Changes to a minibinder against a Gimesia coiled coil domain-containing protein

Target sequence, possibly a single domain of the protein: MSRDAYVEKLKAQIDEWNAKLDQWEAKAREAEANTKISYERRLNELRQQRNEAQSKLDELQSAGEQAWEDLKSSAEKAFSDLQAGFERASSHFQ

Starting binder sequence: SRAERIRRRTAELRRQLAAARRAYRDLRRSPGPEAQELGELFASLIRQIQQLLRKLARGKLPARNVFRDNAREFHQLMEIYRALRRQ

The site was a highly charged helical surface, where target I37 offered a hydrophobic patch among acidic residues (target D22, E25 and E40) and basic ones (target R29, K36, R41, R47 and R50). The 87-residue binder met it with helices 2 and 3. All structures and effects on binding were a prediction model's guesses, presumably reasonable but never measured.

Each candidate was made from, and compared with, the baseline, meaning the best design up to that point. Residues belong to the binder unless marked as the target's.

1. E73Q changed a helix 3 glutamate that formed a salt bridge with target R47 but also lay close to the like charge of target E40. The predicted outcome for binding was an improvement. Q73 only grazed target N44 and R47, so relief from repulsion probably outweighed the lost salt bridge. This candidate became the baseline.

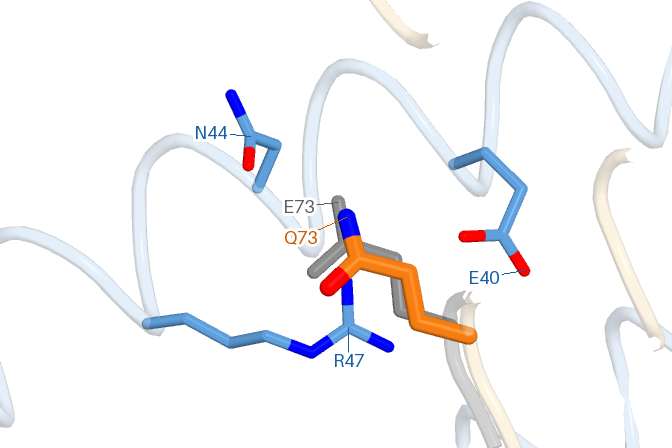
E73Q is shown with target E40, N44 and R47, with the old side chain in gray, the new one in orange and target residues in blue. Throughout, dashed lines are the polar contacts of just the one model drawn; a bond that most other predictions lack is treated as absent in the text.

2. A20S changed a helix 1 alanine that had no lasting contact with the target. The model's guess was that it left binding about the same. The serine made no lasting contact either, and its hydroxyl apparently had nothing on the target to pair with. The baseline kept A20.

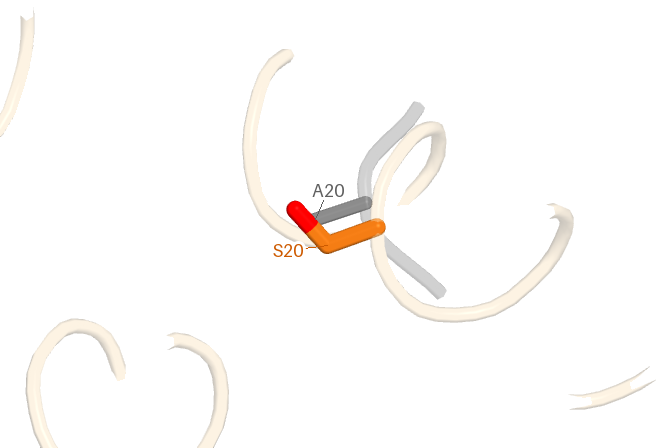
A20S is shown, with no target residue near enough to draw.

3. E34D/D69S shortened a helix 2 glutamate that rested against target I37 and replaced a helix 3 aspartate that, in this baseline, only brushed target R50. Predicted binding after the pair was tentatively improved. D34 still lay against target I37, and S69 still brushed target R50. The contacts did not explain the gain, and neither change was tried alone. Both were carried forward.

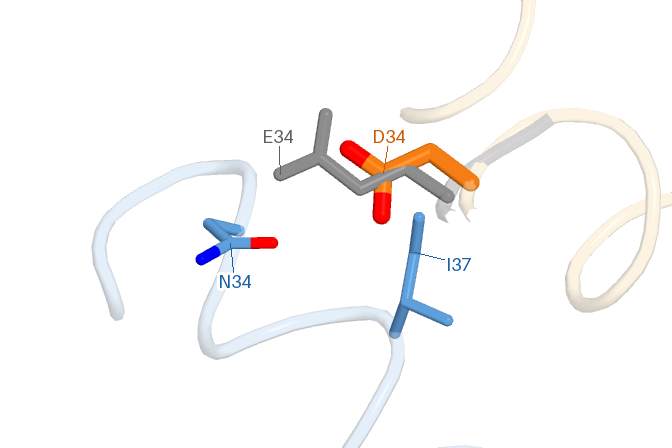
E34D is shown with target N34 and I37.

4. R28K/Q76A changed a helix 1 arginine with no regular target partner and a helix 3 glutamine that leaned on target E40. The modelled interface was likely about equal to the baseline's. K28 stayed out of contact, while A76 scarcely reached target E40. This suggested that the glutamine's packing contributed little, although the paired change left some doubt. Neither was kept.

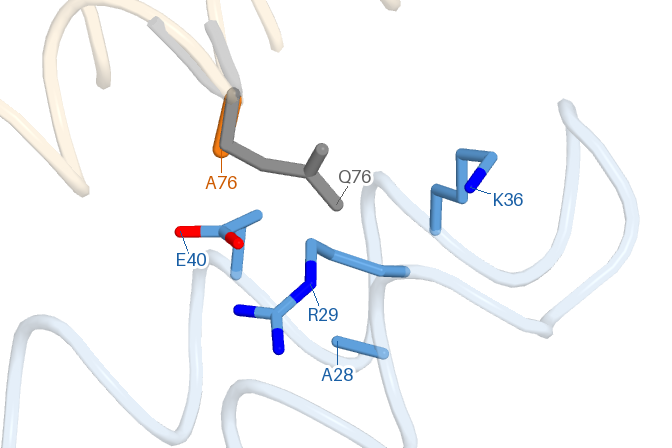
Q76A is shown with target A28, R29, K36 and E40.

5. S44Y/Q73K replaced a helix 2 serine hydrogen-bonded to target N44 and Q48, along with the glutamine that now lay against target R47. The computed outcome was a steep decline. The binder could no longer be placed reliably, so there were no new contacts to read. Tyrosine may have crowded a close polar contact, or lysine may have been repelled by target R47, but the two effects could not be separated. The baseline stood.

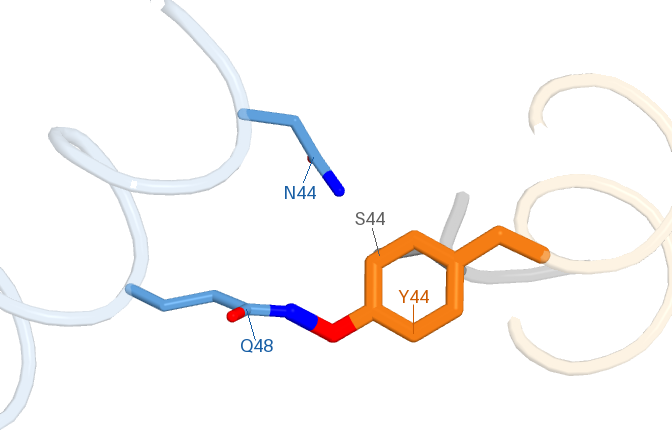
S44Y is shown with target N44 and Q48.

6. I80L changed a helix 3 isoleucine nestled against target K36 and I37. The prediction was that it weakened binding. L80 retained target K36 but lost target I37, while elsewhere S69 gained a hydrogen bond to target R50. Leucine has the same volume but branches farther from the backbone, so shape seemed to matter at this hydrophobic patch. I80 was retained.

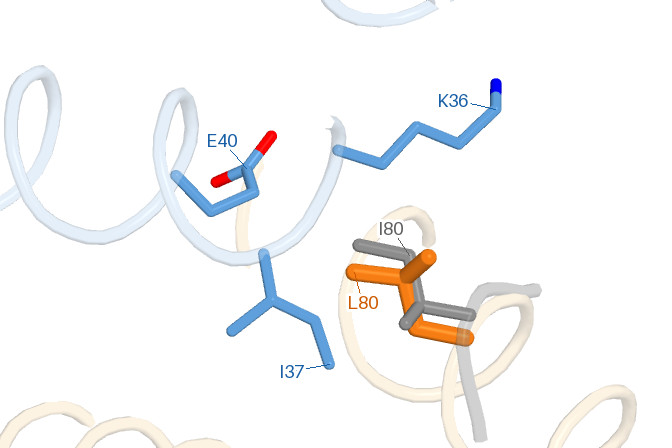
I80L is shown with target K36, I37 and E40.

7. D34I put a hydrophobic side chain in place of the helix 2 aspartate that touched target I37. Modelled binding afterward appeared sharply reduced. I34 touched the same residue, so the contacts gave no explanation. Aspartate often suits the first turn of a helix, where a beta-branched residue may have fitted poorly. The change was dropped.

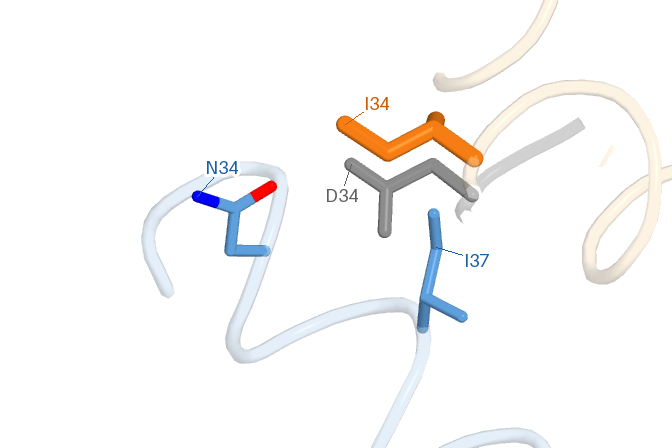
D34I is shown with target N34 and I37.

8. D34W/I80A enlarged one residue that met target I37 and shrank another that met target K36 and I37. The computed interface was likely far worse than the baseline's. No trustworthy binding position emerged. A bulky ring at position 34 or lost packing at position 80 could each have been responsible, in keeping with the sensitivity already seen at both. Neither change was kept.

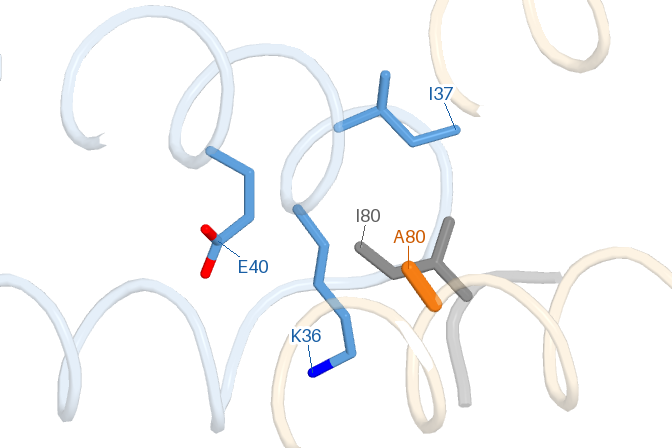
I80A is shown with target K36, I37 and E40.

9. Q73H exchanged the helix 3 glutamine lying against target R47 for histidine. The predicted outcome was a decline. H73 still met target R47, and S69 gained a hydrogen bond to target R50, but R72 lost its salt bridge with target E25. The stiffer ring may have shifted helix 3 enough to break that neighboring pair. Q73 stayed.

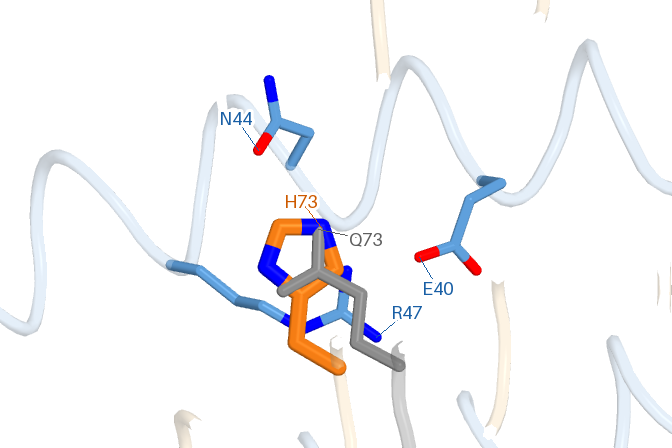
Q73H is shown with target E40, N44 and R47.

10. S44E/L77A changed the serine hydrogen-bonded to target N44 and Q48 and a helix 3 leucine pressed against target E40. The model's guess was that the pair greatly weakened binding. It found no dependable arrangement of the complex. Glutamate may have been too long for the serine's place, and alanine may have left a gap over target E40, but neither could be blamed alone. The baseline was retained.

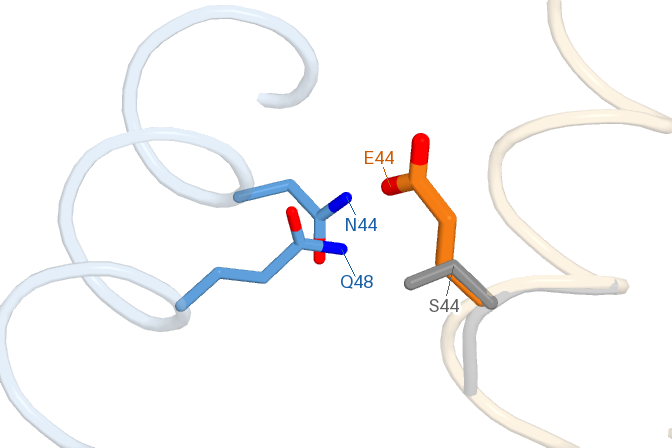
S44E is shown with target N44 and Q48, with the candidate laid onto the earlier design's pose.

11. F67A removed an aromatic ring from helix 3, at a position with no consistent target contact. Predicted binding after the change was tentatively improved. A67 made no such contact either, but nearby A63 now met target Q54, while N65 touched target N18 and hydrogen-bonded to target Q54. Removing the ring probably let the start of helix 3 and the preceding loop settle onto the target. F67A entered the baseline.

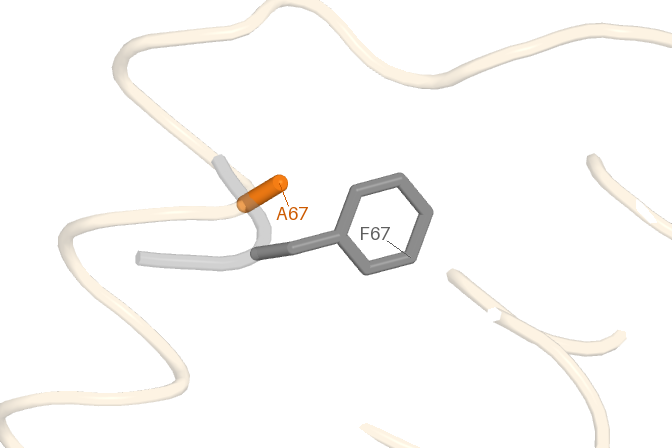
F67A is shown, with no target residue within drawing range.

12. D34N/Q76R neutralized the aspartate beside target I37 and put a positive charge in place of the glutamine that now touched target R29 and E40. The modelled interface was likely worse than the baseline's. N34 still met target I37. R76 lay against target A28, R29 and E40 and formed a salt bridge with the last, but came close to the positive charges of target R29 and R47. Repulsion may have outweighed the bridge, or losing the charge at position 34 may have hurt. Both changes were dropped.

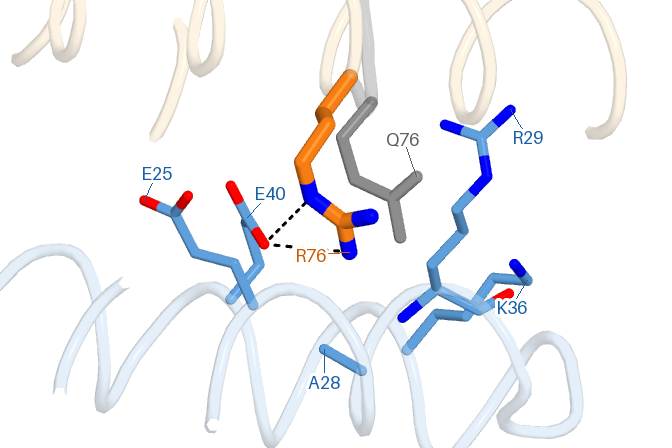
Q76R is shown with target E25, A28, R29, K36 and E40.

13. Q48T shortened a helix 2 glutamine that hydrogen-bonded to target N51. The computed outcome for binding was an improvement. T48 switched partners, bonding to the target's own Q48. A short side chain gives up less freedom when it forms a hydrogen bond, which may have favored threonine. This candidate became the baseline.

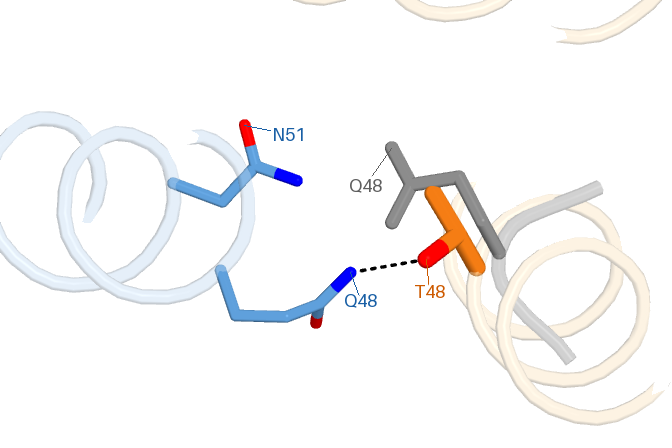
The binder's Q48T is shown with target Q48 and N51.

14. Q51K added a positive charge to helix 2, where the glutamine had no stable target partner. The prediction was that it left binding essentially unchanged. K51 found no partner either, so the charge presumably lay too far from the target to matter. It was not carried forward.

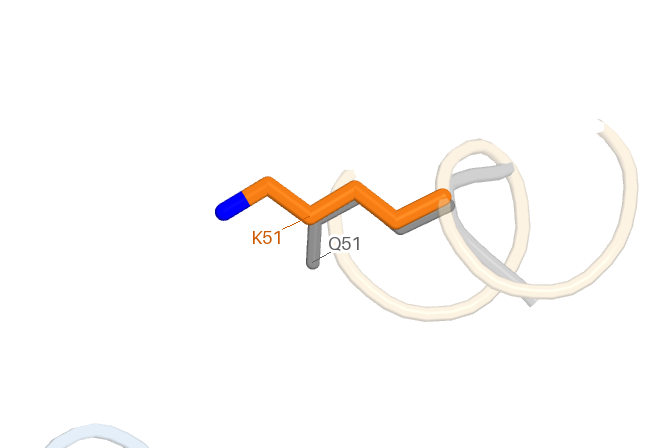
Q51K is shown, with no target residue close enough to include.

15. P33Q replaced a proline near the start of helix 2 that did not consistently touch the target. Modelled binding afterward was tentatively unchanged. Q33 also stayed clear, though E37 lost its packing against target I37 and its salt bridge with target R41. Those contacts may have been dispensable, or their loss offset in some unseen way. The baseline kept P33.

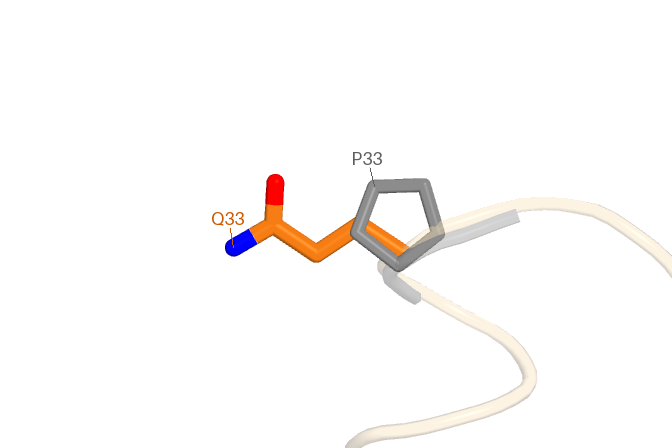
P33Q is shown, with no target residue near enough to appear.

16. G39A added a methyl group to a helix 2 glycine outside the contact surface. The predicted interface was likely on a par with the baseline's. A39 remained outside it too. Alanine generally stabilizes a helix more than glycine does, but any such benefit did not show here. G39 stayed.

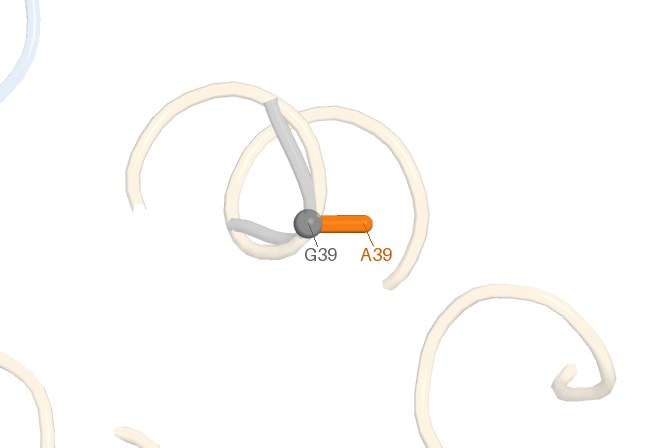
G39A is shown, with the target's residues too distant to draw.

17. R5E reversed the charge of a helix 1 arginine that had no sustained target contact. The computed outcome was no appreciable change. E5 was likewise unengaged, which fitted helix 1 playing little direct part in the interface. The change was not kept.

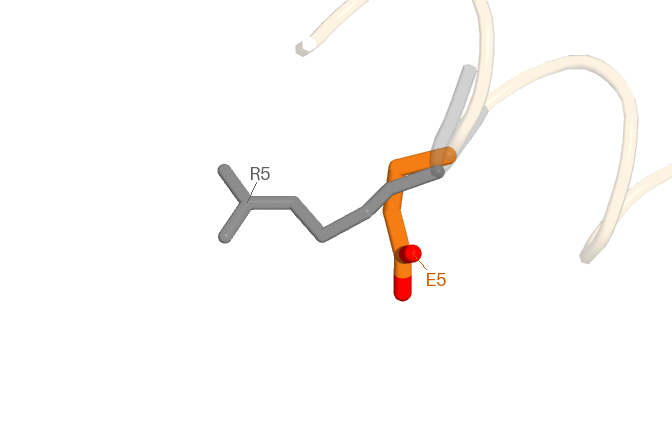
R5E is shown, with no target residue close enough to draw.

The best design was candidate 13, which carried E34D/Q48T/F67A/D69S/E73Q. It was predicted to bind far better than the starting design, and its interface was modelled with confidence.

Final binder sequence: SRAERIRRRTAELRRQLAAARRAYRDLRRSPGPDAQELGELFASLIRTIQQLLRKLARGKLPARNVARSNARQFHQLMEIYRALRRQ

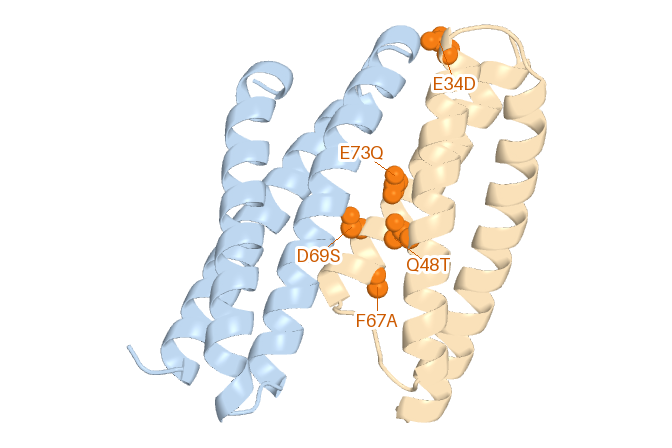
The whole final complex is shown with the target in pale blue, the binder in pale orange and the side chains that differ from the start as orange spheres.

The predictions favored a binder that covered target I37 with well-fitted side chains. D34, E37 and I80 surrounded it, with isoleucine preferred to leucine at position 80 and aspartate strongly preferred to isoleucine at position 34. Beside them, L77 lay on target E40, and L41, which was never varied, spanned target E40, R41 and N44. Along helix 2, short hydroxyl side chains suited the target's amides, with S44 bonding to target N44 and T48 to target Q48.

On helix 3, the predictions favored neutral residues where the target's charges were mixed. Q73, which bonded to target N44 and lay against target R47, did better than glutamate or histidine. Q76 rested on target R29 and E40, and S69 bonded to target R50. The positive charge of R72 was matched by target D22 and E25. A small residue at position 67 appeared to extend the interface, which ended with A63, N65 and V66 gathered around target Q54.

The predictions argued against hydrophobic bulk at position 34. Less certainly, because these changes came only in pairs, they also argued against large side chains at 44, positive charge at 73 or 76, and alanine at 77 or 80. The changes tried in helix 1 and at positions 33, 39 and 51 offered no predicted gain.